Target, the uncharacterized protein MJ1408 of Methanocaldococcus jannaschii: MSREANPFKKMPTILMPDELMAKALRRGEKVANEMRQKELPWLLKARFVEEHKVRTIASVVADNLQKVIDKTPPVRKLPKFYQEMVEVLVGIDDFKKSMGAFKWASELVRKLGNEYARKIRKARTPQQAGKLRKEFVGRVKSILEQIHPEMAFVAVAREKLKDLPTFKDLPTVVIAGYPNVGKSTLLKKLTGADVEINSYPFTTKGINVGYIGEIQMVDTPGLLDRPLYERNDIELQAILALNYLANLILFIIDASEFCGYTIEEQINLLKEIKDLFKAPIVVAINKIDLVDEERVKEIEEKLKEVGIEEILKISADKDIGLDELKERLKKIAIKEFLKDKDAENKELEC

Starting binder, a nanobody: QVQLVESGGGLVQAGGSLRLSCAASGFTFSSYDMAWFRRAPGKEREFVAAISTSGGSTFYTDSVKGRFTISRDHAKNTVSLQMNSLRPEDTAVYYCAAEIGWLPDEYLHTSEYDYWGQGTRVTVSA

Predicted starting complex, target first:
């Protein structure tokens, strides 16, 4: 399954009961006016006009509801990233129940339309035909009001889901670390171009996406730049959806502590990320130009104690160690990406 | 259940002709405007032709006027597109679409049609 497209961008605008009913009644009256032009005996014309009005109203309502279902992919067939986002932002069970309500209403309105059309064909007076059509309209309105909560739920869900980020299906490195450790500078130096800003839940800064050739680099301001234990469960689940995107995590440590966080605080954040993410972690010790070599060795030993084996020593500002970092990131990210592709192919074969 | 099923697509040389057909079921055919849209490789769907509920009004995009003819048959619940003097730029997947009642300024846009067929491919070789 592709990770490049947000499957919810194609969802249609969700009409509320009064809006959908108004659309249906307008379309029914247009058809009725056209039918009134036919040269037919008085009673037969009344039956003909009212029958076509009922069939038109039924079709507009039922088809609009069905269109929402048809343009919304089944959640269980989505890439895991989007499945997790649906659960976090709206709830999969409630979303499925609401789609079921749309289907139920669509089928019922279609059934009633056929039933009332048949009754109207047997009406003995124009007044009886009109009364049957009015009764049908009343029942359709009642059905729409019965599913009004589900219609409102799907409308809110659409607004939450339509702006989810779209990522390319490429080897992906997610950058983490406290604010001011040099993440933005490093991203700019590694990618050499302006980054794209994409929205992501629970951050007003969005996410920054850049590229090193065919490697997708993702900087996550407001997401992986503060302690995860401070997040409520919903925010944390949205952050952990990045597990389905990241092939590699690049964690940046500021050796100088100029960022305002001690090395211990920075390593505690690293531990939280290591515990919660499946991707391998590369640590870059940044700003080595601002500290002595003994300090860097001390930091490196602390990192090894917590189980980090991939450690690079850099200065983004001074262009130290960036070529080696770039090559290491490419090698690991491509390797992990290919492993994920092999696992996906094996899963599809089963 | 509403179904629109297109047929008649295929491979044809430039200057040739094809007739597309769309069989409609699951709704009152006489209450619907019918249209043909097409999607060329790498492009979005574009309007080709439309026909009113009664068949009294037809509309065409400029690039097909005089070459394509839309018609409908209420007895068979079908709409057809006769395509003459075909050009390589007519290569596309052609879709049948349906919408309840015709509004003059709404027939050109994909968003105004609720029902769509799966499409039939037309390839025009040079």
């Amino acid at each position: 399954m592709s990770r490049e497209a947000n499957p919810f961008k194609k969802m249609p605008t969700i009409l509320m009961p009064d809006e959908l009913m108004a659309k249906a009644l307008r379309r029914g009256e247009k058809v009725a006016n056209e039918m009134r032009q036919k040269e037919l005996p008085w009673l037969l014309k009344a039956r003909f006009v009212e029958e076509h009005k009922v069939r038109t109203i039924a079709s507009v309502v039922a088809d609009n509801l069905q269109k929402v279902i048809d343009k919304t992919p089944p959640v269980r067939k989505l890439p895991k990233f989007y499945q997790e986002m649906v659960e976090v932002l709206v709830g999969i069970d409630d979303f499925k129940k609401s789609m079921g309500a749309f289907k139920w209403a669509s089928e019922l309105v279609r059934k009633l339309g056929n039933e009332y059309a048949r009754k109207i064909r047997k009406a003995r007076t124009p007044q009886q035909a009109g009364k049957l059509r009015k009764e049908f309209v009343g029942r359709v309105k009642s059905i729409l009001e019965q599913i009004h909560p589900e219609m409102a739920f799907v409308a809110v869900a659409r607004e939450k889901l339509k702006d989810l980020p779209t990522f390319k299906d490429l080897p992906t490195v997610v950058i983490a670390g406290y604010p001011n450790v040099g993440k933005s500078t490093l991203l700019k130096k590694l990618t050499g171009a302006d980054v794209e800003i994409n929205s992501y839940p629970f951050t007003t800064k969005g996410i920054n996406v850049g590229y090193i050739g065919e490697i997708q680099m993702v900087d996550t301001p407001g997401l992986l730049d503060r302690p995860l234990y401070e997040r409520n469960d919903i925010e944390l689940q949205a952050i952990l959806a990045l597990n389905y995107l990241a092939n590699l995590i690049l964690f940046i440590i500021d050796a100088s502590e100029f960022c305002g966080y001690t090395i211990e605080e920075q390593i505690n954040l690293l531990k939280e990320i290591k515990d919660l993410f499946k991707a391998p972690i590369v640590v870059a010790i940044n700003k080595i130009d601002l500290v002595d070599e003994e300090r860097v060795k001390e930091i490196e030993e602390k990192l090894k104690e917590v189980g980090i084996e991939e450690i690079l020593k850099i200065s983004a500002d001074k262009d130290i160690g960036l070529d080696e970092l770039k090559e290491r990131l490419k090698k690991i990210a491509i390797k992990e990406f290919l492993k994920d592709k092999d696992a996906e192919n094996k899963e599809l074969e089963c | 259940q509403v179904q629109l099923v297109e047929s008649g697509g295929g491979l044809v040389q430039a200057g040739g002709s094809l007739r597309l057909s769309c069989a409609a079921s699951g709704f009152t055919f006489s209450s619907y405007d019918m249209a043909w849209f097409r999607r060329a490789p790498g492009k979005e769907r574009e309007f080709v032709a439309a026909i009113s509920t009664s068949g009294g009004s037809t509309f065409y995009t400029d690039s097909v006027k005089g070459r394509f003819t839309i018609s409908r048959d209420h007895a068979k619940n079908t709409v057809s597109l006769q395509m003459n003097s075909l050009r390589p730029e007519d290569t596309a997947v052609y879709y049948c679409a349906a919408e309840i009642g015709w509004l003059p300024d709404e027939y050109l846009h994909t968003s105004e049609y609720d029902y769509w067929g799966q499409g039939t491919r037309v390839t025009v070789s040079a």

The target site comprises a loop, Lys9 to Met16, and helical residues including Glu19, Lys23, Arg26, Arg27, Lys67, Lys71 and Lys162. Numbering is sequential along each chain, and substitutions are made in the best binder so far, the template. All structures and binding outcomes are computed predictions, not measurements.

## Variant 1

The starting binder, which has no reliable pose, receives threonine in place of Ser31, tyrosine in place of Leu103 and lysine in place of Tyr115. Should these be adopted, the target is predicted to be held equally poorly. No pose emerges, and the template stays.

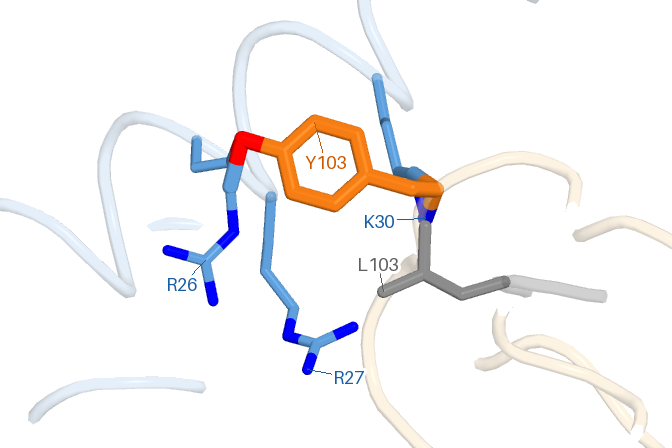
Tyrosine (orange, new) in place of Leu103 (gray, old), with target Arg26, Arg27 and Lys30 (blue). In every panel, a dashed line is a polar contact in that particular model; the text goes by what most predictions agree on, which may be fewer bonds.

## Variant 2

The same template takes arginine in place of Ser31 (CDR1), tryptophan and aspartate in place of Thr53 and Ser57 (CDR2), and threonine in place of Leu103 (CDR3). If these are engineered in, the target is expected to find the binder a far tighter partner. This becomes the template.

Arg31 forms a salt bridge with target Glu19, Trp53 packs against and hydrogen-bonds to target Thr13, Asp57 grazes target Lys162, and Thr103 rests on target Lys67. Charge pairing plausibly helps, although no substitution is isolated.

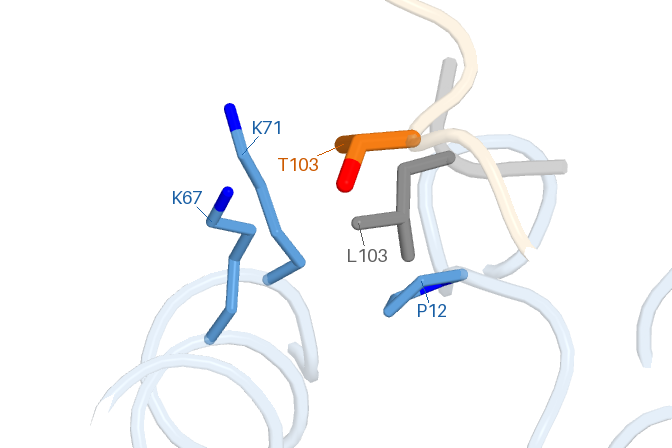
Threonine in place of Leu103, superposed, with target Pro12, Lys67 and Lys71.

## Variant 3

Serine in place of Asp57 and asparagine in place of Asp105 alter a glancing contact with target Lys162 and a salt bridge to target Lys71, respectively. In prediction, this looks like a far worse binder than the template, which stays. No dependable pose remains, suggesting that these lysines need one or both negative charges.

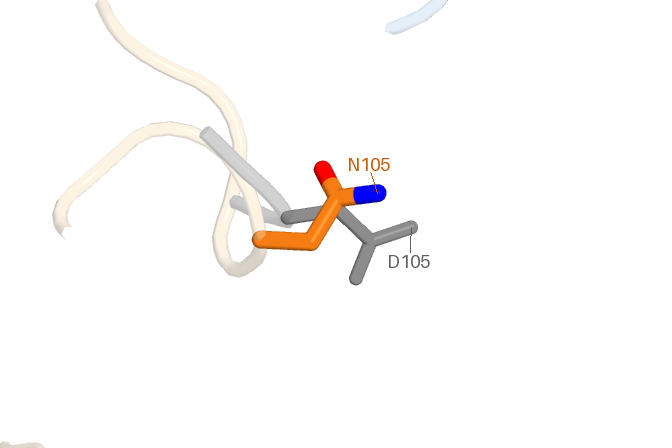
Asparagine in place of Asp105, superposed.

## Variant 4

Glutamate in place of Asp33, which lacks stable contacts, accompanies tyrosines in place of Ser54 and Glu112, which brush target Lys162 and Arg27, respectively. Should these be adopted, the predicted hold is slightly weaker, so the template stays.

Tyr112 gains a backbone hydrogen bond with target Arg27, but target Lys23 loses packing from binder Glu99 and a backbone hydrogen bond with binder Ile100. Tyr54 still only skims the target, perhaps offering little compensation.

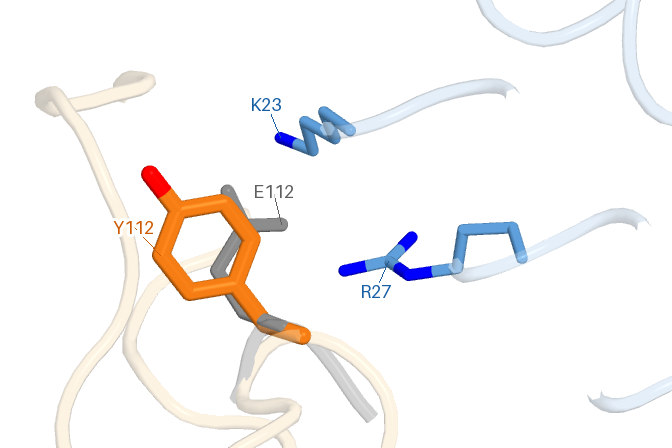
Tyrosine in place of Glu112, with target Lys23 and Arg27.

## Variant 5

The substitutions at 33 and 112 recur, now with glutamate in place of Ser54 and threonine in place of noncontacting Ser52. With these engineered in, the target is expected to find a slightly tighter partner. All four enter the template.

The same contacts with target Lys23 disappear, but Glu54 forms salt bridges with target Arg158 and Lys162, despite the nearby like charge of Glu159. An acid probably suits this patch better than tyrosine, although position 52 also differs.

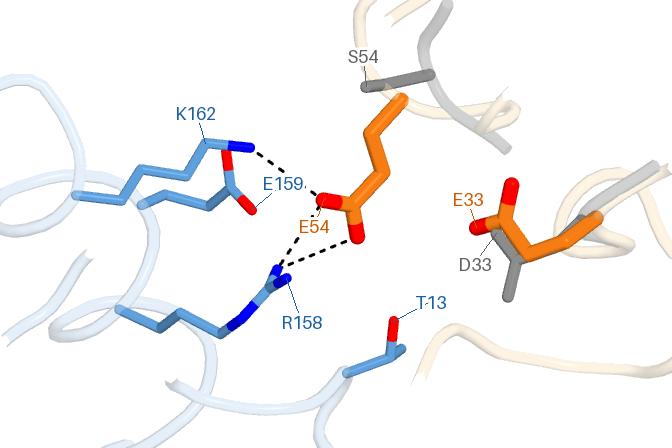
Glutamates in place of Ser54 and Asp33, with target Thr13, Arg158, Glu159 and Lys162.

## Variant 6

Serine in place of noncontacting Thr52 joins methionine in place of Ile100, which lies against target Leu15, Glu19 and Lys23. As modelled, this looks like a slightly worse binder and is dropped. Met100 loses the packing against target Lys23, so branched isoleucine may fit better, even though binder Trp53 and Glu99 gain contacts.

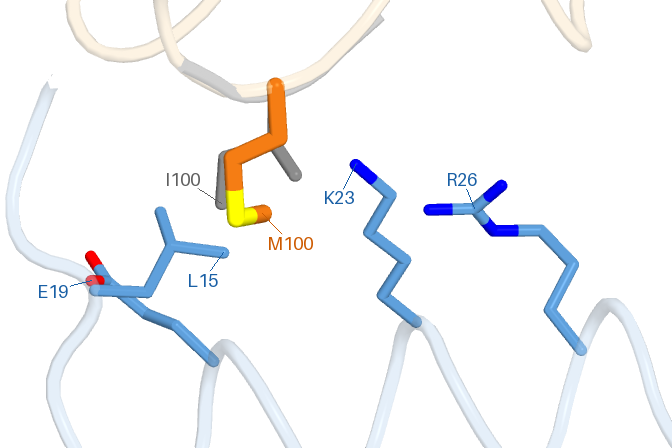
Methionine in place of Ile100, with target Leu15, Glu19, Lys23 and Arg26.

## Variant 7

Arginine in place of Thr28 and serine in place of Thr52 change two residues without stable contacts. Should both be adopted, the target is predicted to be held about as tightly, and the template stays. Binder Trp53 regains contacts with target Thr13, but neither new residue engages, which may explain the indifference.

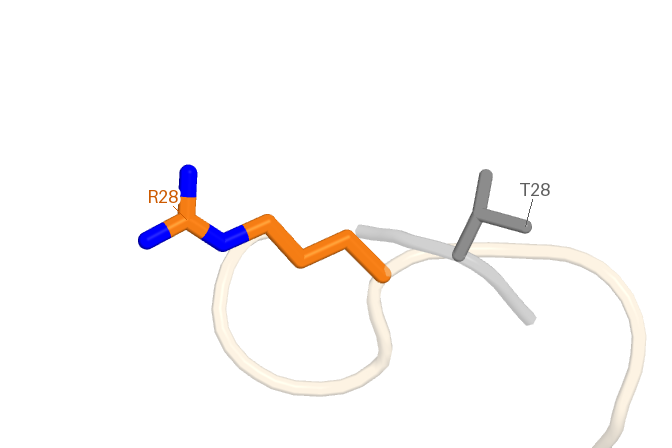
Arginine in place of Thr28.

## Variant 8

Serine in place of Thr52 comes with proline in place of His109, likewise noncontacting. If both are introduced, the target is expected to find a far looser partner. The template stays.

Neither new residue engages. Binder Pro104 and Glu106 lose packing against target Lys71 and Lys67, while binder Asp105 gains a salt bridge to target Lys10. Since Ser52 is tolerated elsewhere, proline may be distorting CDR3, though it is not tested alone.

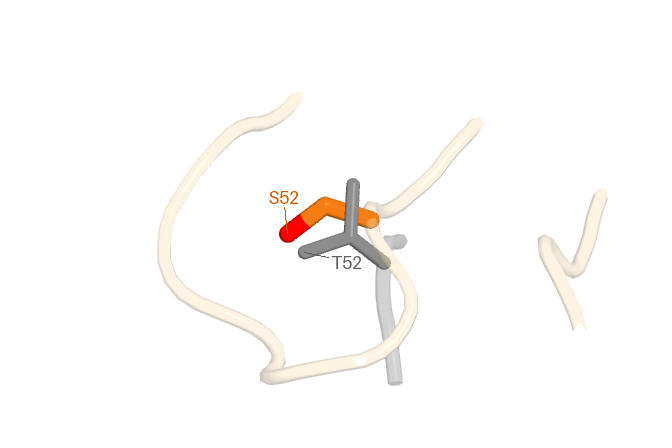
Serine in place of Thr52.

## Variant 9

Serines in place of noncontacting Thr52 and Gly55 accompany asparagine in place of Thr103, which grazes target Pro12 and Lys67. This looks like a slightly better binder in prediction and becomes the template.

Asn103 keeps those light contacts, Ser55 brushes target Glu159 and Lys162, and binder Phe29 settles against target Asp18, Glu19 and Ala22. Binder Glu54 no longer crowds target Glu159, possibly easing repulsion.

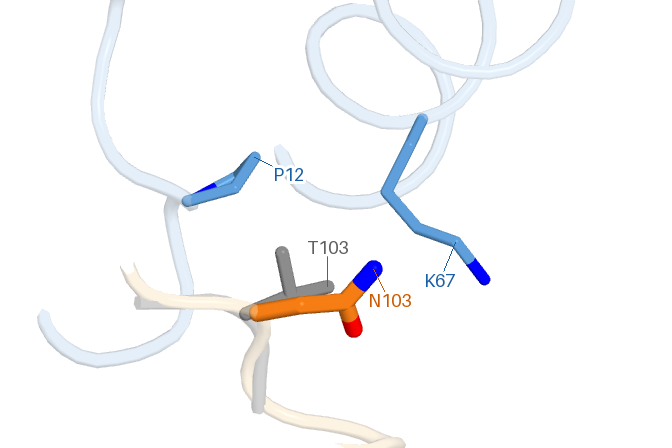
Asparagine in place of Thr103, with target Pro12 and Lys67.

## Variant 10

The sole substitution is leucine in place of Phe29, which covers target Asp18, Glu19 and Ala22. Should it be adopted, the predicted hold is about equally tight, and the template stays. Leu29 makes no lasting contact, so the aromatic packing appears dispensable.

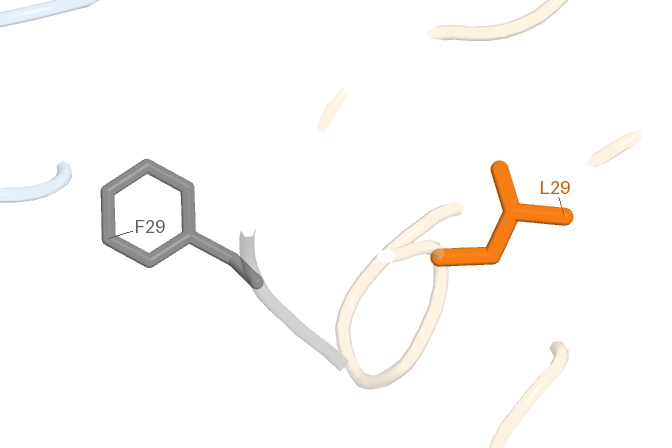
Leucine in place of Phe29, superposed.

## Variant 11

Valine stands in place of Ile100, which contacts target Leu15 and Lys23, threonine in place of lightly engaged Asn103, and tyrosine in place of noncontacting Ser111. With these built in, the target is expected to find a slightly looser partner. The template stays.

Val100 retains target Leu15 but loses both packing and a backbone hydrogen bond with Lys23. Thr103 rests on target Lys67, and Tyr111 skims target Arg27. As with methionine, poorer fit against target Lys23 is a plausible cause.

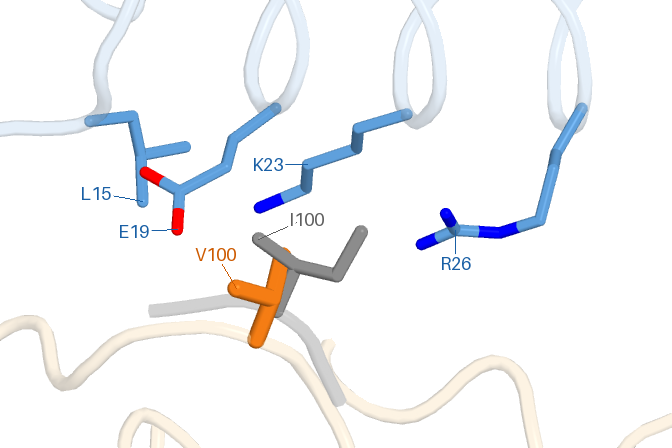
Valine in place of Ile100, with target Leu15, Glu19, Lys23 and Arg26.

## Variant 12

Threonine in place of Asn103 returns with tyrosine in place of noncontacting Glu106 and phenylalanine in place of Tyr112, which hydrogen-bonds to target Lys23 and Arg27. As modelled, this looks neither better nor worse than the template, which stays. Tyr106 leans on target Lys67, and Phe112 keeps only the backbone bond with target Arg27, suggesting that the hydroxyl matters little.

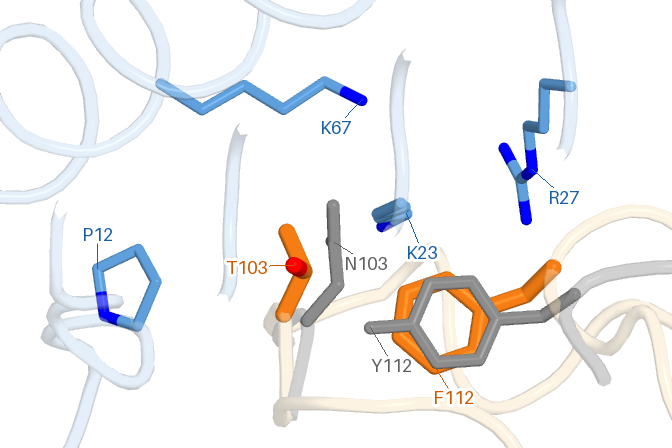
Phenylalanine in place of Tyr112 and threonine in place of Asn103, with target Pro12, Lys23, Arg27 and Lys67.

## Variant 13

Tyrosine in place of noncontacting Phe27 joins leucine in place of helix-contacting Phe29 and threonine in place of Asn103. Should these be adopted, the predicted hold is about the same, and the template stays. Tyr27 and Leu29 make no stable contact, again suggesting that packing here is optional.

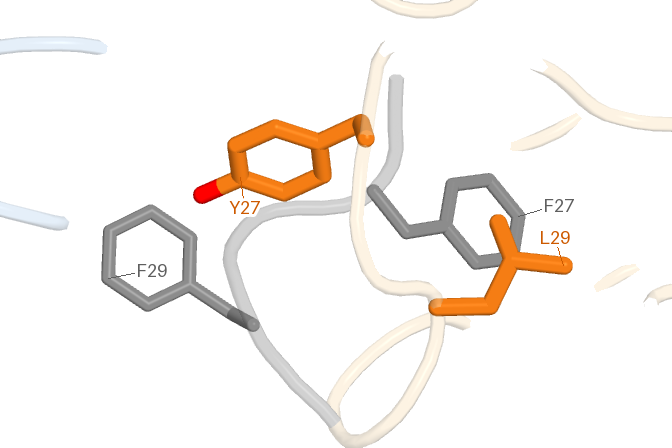
Leucine in place of Phe29 and tyrosine in place of Phe27, superposed.

## Variant 14

Arginine in place of Ser30, which brushes target Glu19, accompanies threonine in place of Asn103 and phenylalanine in place of Tyr112. If these are engineered in, the target is expected to find an essentially unchanged partner. The template stays.

Arg30 finds no stable contact, and Phe112 keeps its backbone bond. Target Lys67 trades a salt bridge with binder Asp105 for one with Glu106, perhaps an even exchange.

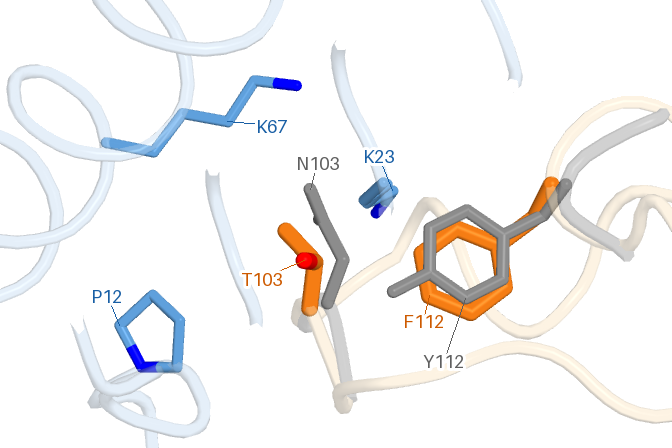
Phenylalanine in place of Tyr112 and threonine in place of Asn103, with target Pro12, Lys23 and Lys67.

## What the predictions favor

The best design is variant 9, which builds on variants 2 and 5 and is predicted to bind far better than the start: QVQLVESGGGLVQAGGSLRLSCAASGFTFSRYEMAWFRRAPGKEREFVAAISWESGDTFYTDSVKGRFTISRDHAKNTVSLQMNSLRPEDTAVYYCAAEIGWNPDEYLHTSYYDYWGQGTRVTVSA

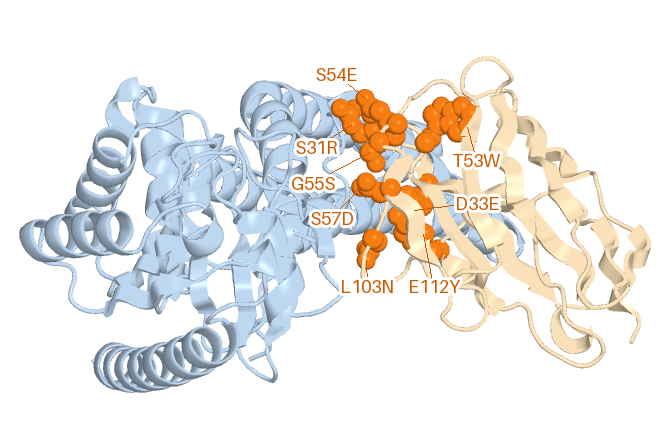
The final complex, with target pale blue, binder pale orange and side chains differing from the start as orange spheres.

The predictions favor acidic side chains against this largely basic site. Binder Glu99 and Asp114 engage the target cluster of Lys23, Arg26, Arg27 and Lys30, binder Asp105 pairs with target Lys67 and Lys71, and binder Asp57 with target Lys162. Conversely, binder Arg31 supplies a positive charge for target Glu19.

For packing, they favor binder Ile100 against target Leu15 and Lys23, the rings of binder Trp102 and Pro104 along the target loop, and binder Tyr115 on target Arg26. Binder position 29 tolerates leucine, 103 threonine and 112 phenylalanine. On evidence from combined substitutions, they disfavor neutralizing Asp57 and Asp105 together, proline at 109 and, more mildly, methionine or valine at 100.